The starting design was an antibody Fv directed against a DUF2274 domain-containing protein from Alphaproteobacteria. All structures and binding effects described here were computed, and none was measured.

Target sequence: MSKLRITLPAEEKPVNLRVQLSAALYRDIELYAEILSVDHPGRSVEPQSLIAPMLENFITNDRSFREAKKRRLNGASP

Starting design: VH: QVQLQESGAELVRPGASVKLSCKASGYTFTKQRMNWVKQRPGQGLEWIGNIHPGNGETNYNQKFKDKATLTVDKSSNTAYIQLSSPTSEDSAVYYCTRGRFIFLYWGQGTTLTVSA VL: DIQLTQSPALMSASPGEKVTMTCSASSSVDYMYWYQQKPRSSPKPWIYLTSKLASGVPARFSGSGSGTSYSLTISSMEAEDAATYYCQQHSGNTATFGGGTKLELK

In silico complex, binder last:
Amino acid sequence: MSKLRITLPAEEKPVNLRVQLSAALYRDIELYAEILSVDHPGRSVEPQSLIAPMLENFITNDRSFREAKKRRLNGASP
Amino acid sequence: QVQLQESGAELVRPGASVKLSCKASGYTFTKQRMNWVKQRPGQGLEWIGNIHPGNGETNYNQKFKDKATLTVDKSSNTAYIQLSSPTSEDSAVYYCTRGRFIFLYWGQGTTLTVSA
Amino acid sequence: DIQLTQSPALMSASPGEKVTMTCSASSSVDYMYWYQQKPRSSPKPWIYLTSKLASGVPARFSGSGSGTSYSLTISSMEAEDAATYYCQQHSGNTATFGGGTKLELK
Repeated sequence: MSKLRITLPAEEKPVNLRVQLSAALYRDIELYAEILSVDHPGRSVEPQSLIAPMLENFITNDRSFREAKKRRLNGASP
Repeated sequence: QVQLQESGAELVRPGASVKLSCKASGYTFTKQRMNWVKQRPGQGLEWIGNIHPGNGETNYNQKFKDKATLTVDKSSNTAYIQLSSPTSEDSAVYYCTRGRFIFLYWGQGTTLTVSA
Repeated sequence: DIQLTQSPALMSASPGEKVTMTCSASSSVDYMYWYQQKPRSSPKPWIYLTSKLASGVPARFSGSGSGTSYSLTISSMEAEDAATYYCQQHSGNTATFGGGTKLELK
């Protein structure tokens, strides 16, 4: 019997990064979390949990980037 | 539900160190700053300082930096304020309140009386 | 260290009157926060980010200002509005409160 029961990962593992943010930027992220907590009183929003969604939102809503990515993925097809 | 439950009223003699507590529930304790606020009878609010329970970072009002020490116990989700060498000037209600900028959730307050 | 001065320290208003109280900062701040406190109760968040009402605050309340000058206004006084109001700011890693304005029903 073959050893071809190798399953591809359904998703990649998360990448952990250590980044330096300006104090002013982090204060804005903290304020953002507190405003969300005011608007949703039953939920506690932690500032650190917003960083990944903010990056994802920026990339997802960058139309120029999405179009450039689509062209590179389809580059074999003129 | 976010809840901050403070310890009961305390009566102490001058000079006897005292430690007040604030037990937090309904959120991730280690990810939100806890503040302490003093209010003497018939007086206004004074911010004492805060602590970030995740890393122990503290910020103090300069007026209180030699009076108050803020600590946490992560395992019990409890914040503490210890008052050194209390005098009658320290007789007040002490509130804990959560927040970095907006103090949305407040404990019920602990009355400290330093007997003459 | 930014100091907040509230004026007046004490005021009275009859039902229906417009009420305005002020909070002055010793140097410029980005936002002002306001709390309502009634006797034997913890302070309640009232206005945040200078002008946004906290949950459950009646629409007759408003906040305004910028720089060093901020105010809380009640368009039409009601009996339940009798309380002490505190302003608060954050600068850097520290916070300060004003001395409070006690609003009584006339």

Residues are numbered sequentially along each chain. H: marks the heavy chain and L: the light chain, while target residues carry no prefix.

CDR-H3 lay along a target helix. H:R100 formed a salt bridge with E30, despite sitting near the like-charged R27. H:F101 rested against R27, E30, L31 and E34, and H:I102 against E34 and V38. All three also made hydrogen bonds to E34 through the backbone. H:L104 and the framework residue L:Y48 flanked V38, and L:L49 of CDR-L2 covered L31 and I35. On the adjoining target loop, H:Q32 and H:R98 hydrogen-bonded to S44, H:Q32 also reached the V45 backbone, and H:T28 and H:K31 met E46. Each new design was compared with its parent, the best design up to that point.

The first design combined L:Y31Q with L:Y48R and was predicted to bind about as tightly as the parent. The glutamine in CDR-L1 lost the tyrosine's faint contact with L31. The arginine still lay against V38 and added a salt bridge to E34 and a hydrogen bond to S37. However, the pose shifted, and H:R100 and H:F101 lost their backbone hydrogen bonds to E34. The new interactions may simply have offset the lost ones. Neither substitution was kept.

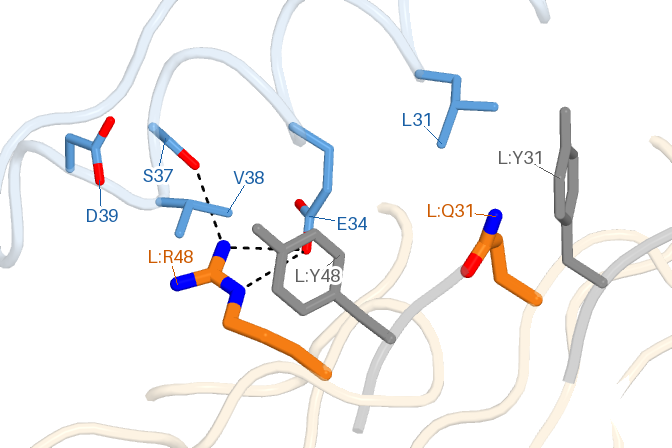
L:Y48R and L:Y31Q with target L31, E34, S37, V38 and D39, showing old side chains in gray, new ones in orange and target residues in blue. Dashes in these pictures mark polar contacts in a single prediction; a bond that most other predictions lack is treated as absent in the text.

H:K31N, H:Q32F and L:A54V together left the expected affinity essentially unchanged. In CDR-H1, the asparagine hydrogen-bonded to E46, where lysine had packed. The phenylalanine gave up the glutamine's hydrogen bonds and instead lay across S44, V45 and E46, while the valine in CDR-L2 only grazed V38. Elsewhere, H:R33 gained a salt bridge to E30 and H:R100 settled against R27. These changes brought no net advantage, so the parent stayed.

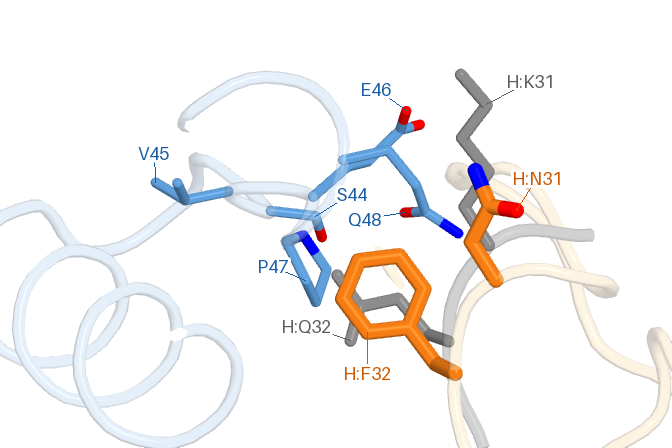
H:Q32F and H:K31N beside the target stretch from S44 to Q48.

A design with H:Q32Y, H:R100Y and H:I102E came out far behind in the prediction and was discarded. It had no reliable pose, so its contacts could not be read. It removed the arginine that paired with E30 and put a carboxylate where isoleucine had met the acidic E34 and the nonpolar V38. Either change could have been costly, but their effects could not be separated from each other or from that of H:Q32Y.

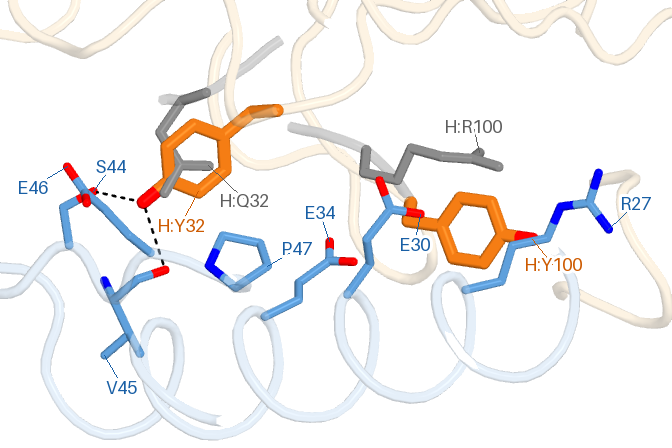
H:Q32Y and H:R100Y with target R27, E30, E34 and S44 to P47.

With H:K31Y, H:G56D and H:L104A, predicted binding stayed level. The tyrosine touched S44 as well as E46, position H:56 in CDR-H2 made no lasting contact before or after, and the small alanine scarcely reached V38. This suggested that the leucine was not essential, although the tyrosine might have compensated for its loss. The parent was retained.

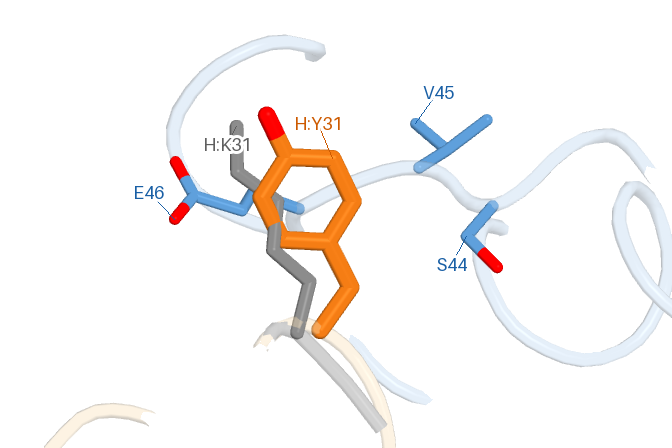
H:K31Y near target S44, V45 and E46, with the old binder laid onto the new pose.

Pairing H:G99S with L:A54V produced a predicted gain. Glycine in CDR-H3 had hardly touched E34, whereas serine packed against it. Position L:54 made no stable contact with either side chain. H:I102 now also reached I35, and the H:R33 salt bridge to E30 and the packing of H:R100 on R27 reappeared. A closer fit of CDR-H3 to the helix is a plausible explanation, though neither substitution was tested alone. This design became the parent.

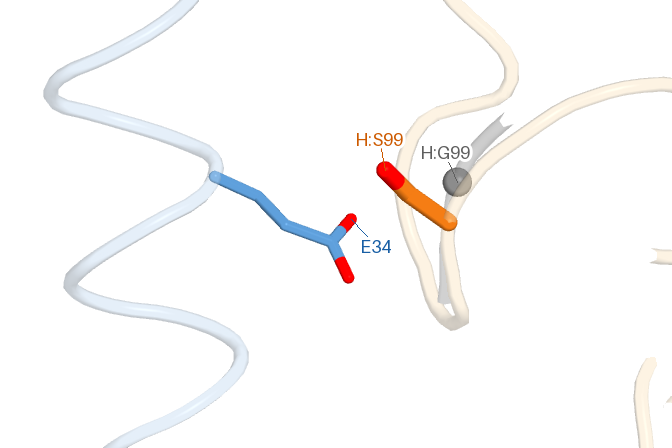
H:G99S next to target E34.

The single substitution L:Y48G was expected to reduce affinity sharply. In the parent, this tyrosine lay against V38 and hydrogen-bonded to D39. Glycine can do neither, and no dependable pose emerged. The framework side chain therefore appeared to be an important support for the interface, perhaps also bracing the neighboring loops, and the tyrosine stayed.

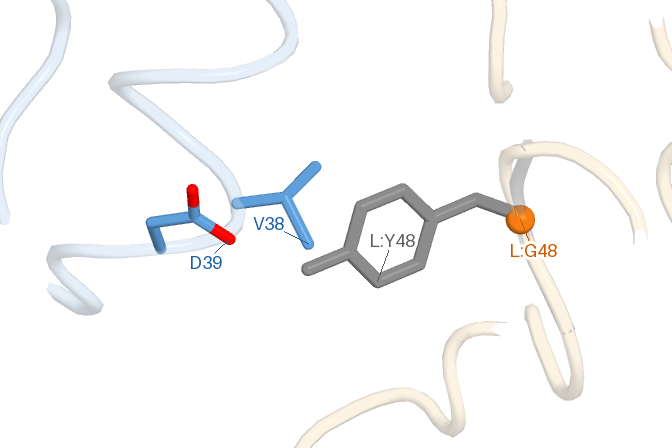
L:Y48G with target V38 and D39, the variant laid onto the earlier design's pose.

H:F101Y on its own made no appreciable difference to predicted binding. The new ring kept the contacts with R27, L31 and E34 and the backbone hydrogen bond to E34, though it no longer packed against E30. The site seemed to accept either aromatic ring, with nothing to gain from the hydroxyl. Phenylalanine was retained.

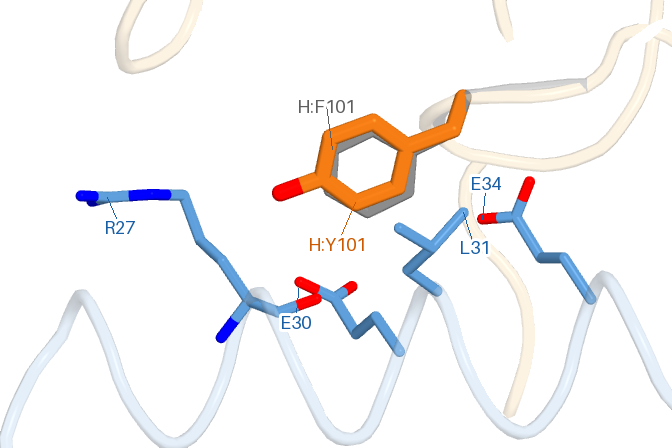
H:F101Y among target R27, E30, L31 and E34.

The combination of H:G26M, H:F101Y and L:Y48G was predicted to bind much more weakly, and it was dropped. Its placement on the target was uncertain. Since H:F101Y alone had been neutral and L:Y48G alone very damaging, losing the tyrosine beside V38 and D39 was probably sufficient. Little could be learned about methionine at H:26, where the CDR-H1 glycine had only brushed S44.

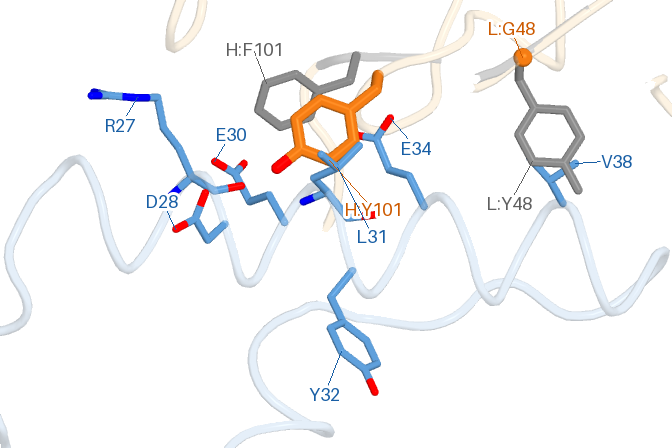
H:F101Y and L:Y48G with target R27, D28, E30, L31, Y32, E34 and V38, the variant laid onto the earlier design's pose.

H:G26H, H:K31L and H:R100Y together gave a predicted loss. The histidine made no steady contact, and the leucine touched E46 and Q48. Tyrosine at H:100 preserved the packing against R27 and the backbone hydrogen bond to E34, but could not form the salt bridge to E30. That ion pair may have been worth more than relief from the like charge of R27, although the other substitutions could have contributed. None was carried forward.

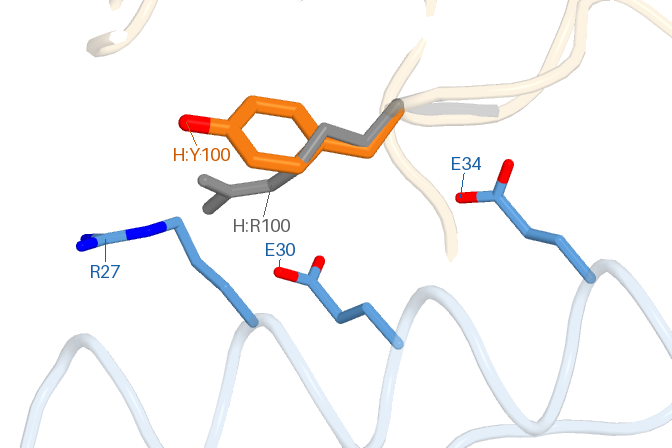
H:R100Y with target R27, E30 and E34.

A design carrying H:I102T, H:Y105W and L:G92A was expected to be a far weaker binder, and was set aside. No trustworthy pose was found. In the parent, H:Y105 in CDR-H3 and L:G92 in CDR-L3 merely skimmed G42 and R27, respectively, while H:I102 packed against E34, I35 and V38. The smaller, more polar threonine was thus a likely contributor, though the two enlarged residues might also have disturbed their loops.

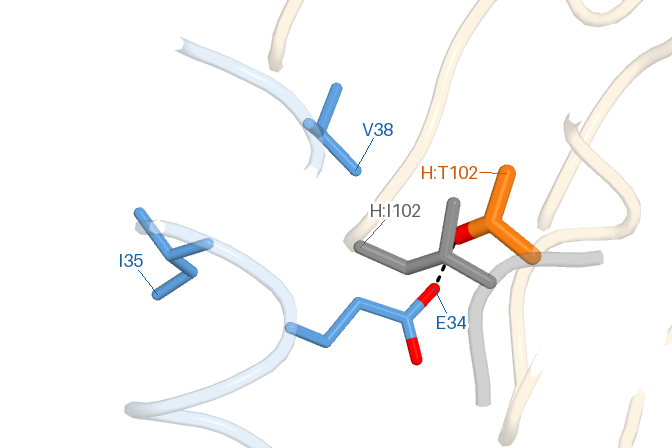
H:I102T facing target E34, I35 and V38.

H:Q32F with L:L49I came out behind in the prediction, without a well-defined pose. The parent's glutamine had hydrogen-bonded to the V45 backbone, and its leucine had rested on I35. Because H:Q32F had earlier been part of a neutral design, suspicion fell more on the isoleucine, which branches closer to the backbone and may have fitted poorly. The parent was unchanged.

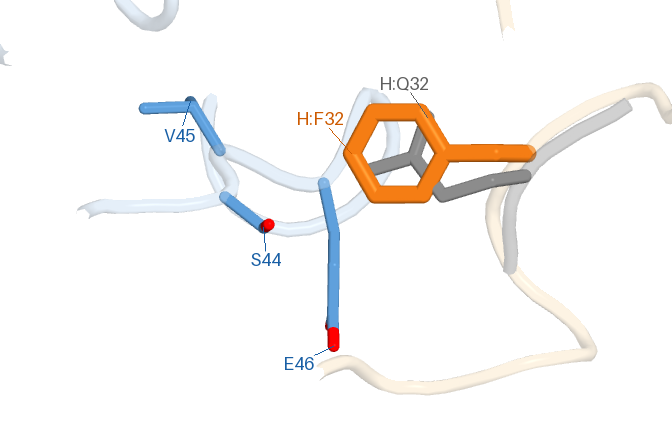
H:Q32F near target S44, V45 and E46, the variant laid onto the earlier design's pose.

H:K31D, H:R100E and L:Y33N led to a large predicted loss and were not kept. The pose could not be established. Both heavy-chain substitutions reversed a charge next to a target glutamate, E46 for H:31 and E30 for H:100, so repulsion was a likely cause. The CDR-L1 tyrosine had only lightly touched L31, and the effect of replacing it remained unknown.

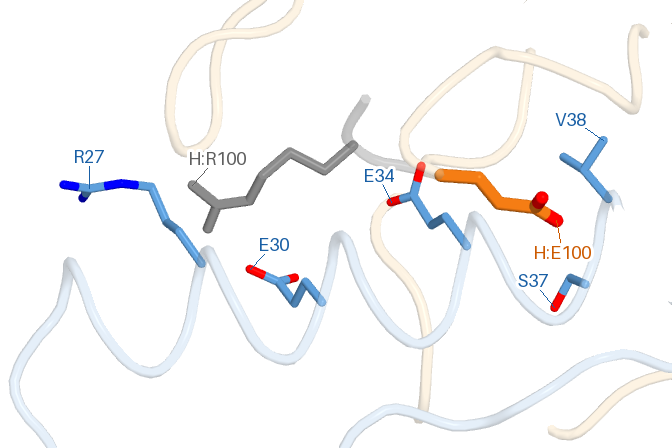
H:R100E with target R27, E30, E34, S37 and V38, the variant laid onto the earlier design's pose.

Together, H:Q32F, H:S99N and L:S55N were predicted to bind more tightly. The phenylalanine again traded hydrogen bonding for broad contact with S44, V45 and E46. Asparagine at H:99 maintained the packing against E34, and asparagine at L:55 in CDR-L2 rested on P41, which serine had barely reached. Fuller coverage of the target loop may explain the gain. Still, H:Q32F had now appeared in neutral, weaker and stronger predictions, so the credit belonged to the set. All three entered the new parent.

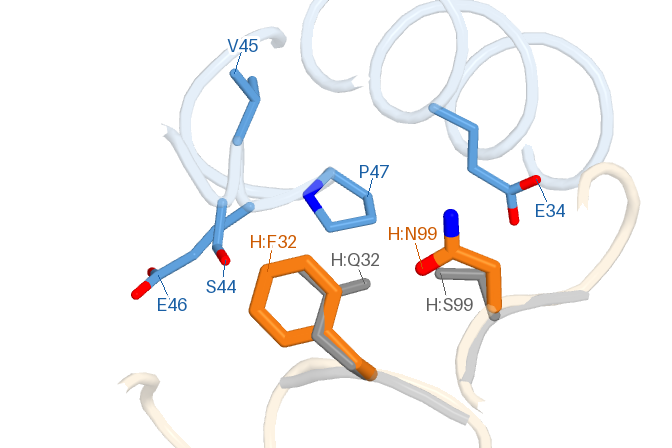
H:Q32F and H:S99N with target E34 and S44 to P47.

Introducing H:N99Y, H:F101K and H:I102L was expected to reduce affinity greatly, and the parent stood. All three original residues had packed against E34, but the variant had no reliable pose. Tyrosine may have crowded the helix, lysine lacked a ring to cover L31, and leucine altered the shape presented to I35 and V38. Any of these could have contributed.

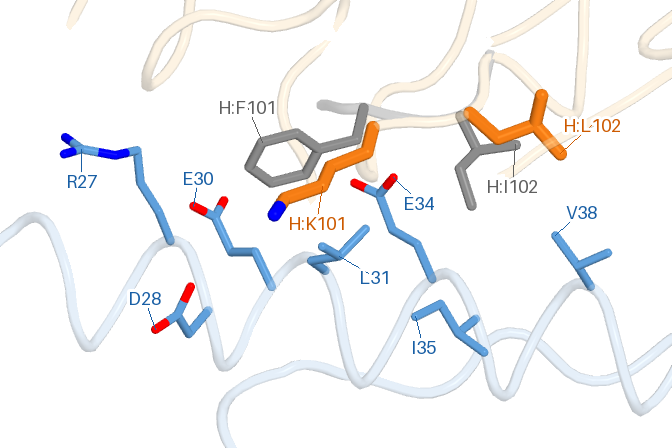
H:F101K and H:I102L with target R27, D28, E30, L31, E34, I35 and V38, the variant laid onto the earlier design's pose.

L:Y48R with L:G92D came out far behind in the prediction and was discarded. The arginine again paired with E34 and touched V38, but the hydrogen bond to D39 was gone, and the aspartate made no lasting contact. As the pose shifted, H:K31 gained a salt bridge to E46 and L:Y33 met E34, while H:T28 lost its hydrogen bond to E46, H:N99 its packing on E34, and H:R100 its packing on R27. Since L:Y48R had once been part of a neutral design, the aspartate or the changed parent may have made the difference.

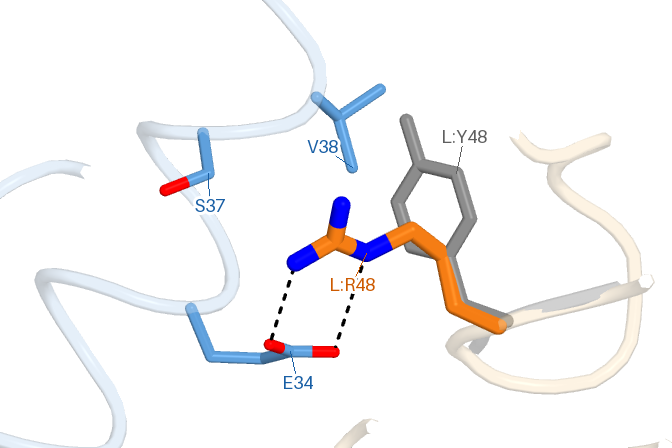
L:Y48R with target E34, S37 and V38, the old binder laid onto the new pose.

A design with H:R33Y, H:F101N and H:I102N was predicted to bind far more weakly and was not pursued. It yielded no credible pose. It removed one salt bridge to E30 and put small polar amides in place of two hydrophobic side chains that had covered L31, I35 and V38. Both losses probably mattered, though their shares were unknown.

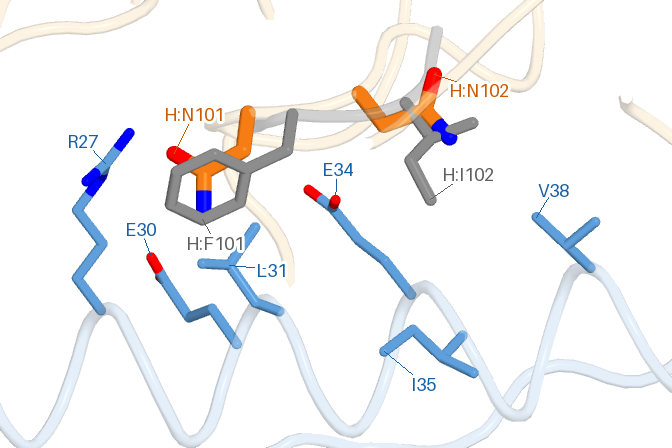
H:F101N and H:I102N with target R27, E30, L31, E34, I35 and V38.

L:H90V alone was expected to enhance affinity, and it was kept. Neither histidine nor valine at this CDR-L3 position made steady contact with the target, so the contacts did not explain the gain. An indirect effect on loop shape or on packing between the chains is possible.

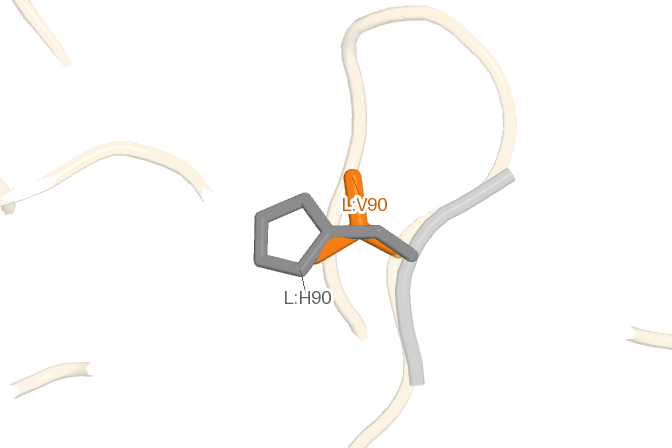
L:H90V, with no target residue close enough to be drawn.

This was the best design overall. It differed from the start by H:Q32F, H:G99N (by way of serine), L:A54V, L:S55N and L:H90V, and was predicted to bind far more tightly, although the modelled interface was only moderately confident.

Final design: VH: QVQLQESGAELVRPGASVKLSCKASGYTFTKFRMNWVKQRPGQGLEWIGNIHPGNGETNYNQKFKDKATLTVDKSSNTAYIQLSSPTSEDSAVYYCTRNRFIFLYWGQGTTLTVSA VL: DIQLTQSPALMSASPGEKVTMTCSASSSVDYMYWYQQKPRSSPKPWIYLTSKLVNGVPARFSGSGSGTSYSLTISSMEAEDAATYYCQQVSGNTATFGGGTKLELK

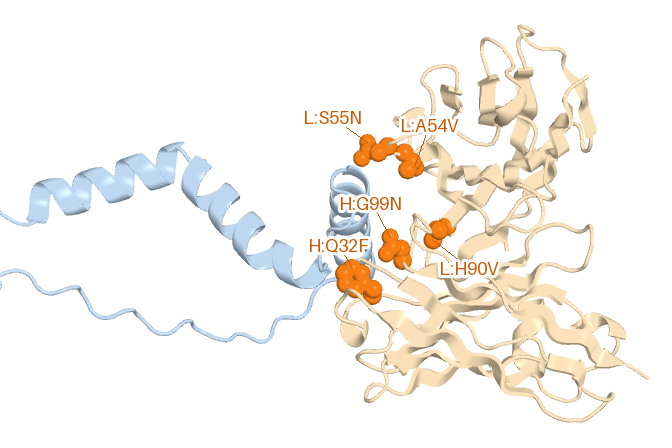
The final complex, with the target in pale blue, the binder in pale orange and side chains that differ from the start as orange spheres.

The predictions favor a binder that covers the helix face from R27 to V38 with hydrophobic side chains and meets its acidic residues with positive charges and hydrogen bonds. That means an aromatic ring at H:101, isoleucine at H:102, leucine at L:49, and tyrosine at L:48 beside V38 and D39. Arginines at H:33 and H:100 pair with E30, while the CDR-H3 backbone hydrogen-bonds to E34 and a small polar residue at H:99 packs against it. On the target loop, the favored combination has phenylalanine at H:32 across S44 to E46 and asparagine at L:55 on P41, with H:R98 and H:T28 bonding to S44 and E46. Valine at L:90 is favored without touching the target, and H:31 and H:104 appear more tolerant. The predictions argue against glycine at L:48 and, less directly because they came in combinations, against acidic residues facing E30, E34 or E46, nonaromatic residues at H:101, replacements for H:I102, and new salt bridges that come at the cost of displacing CDR-H3.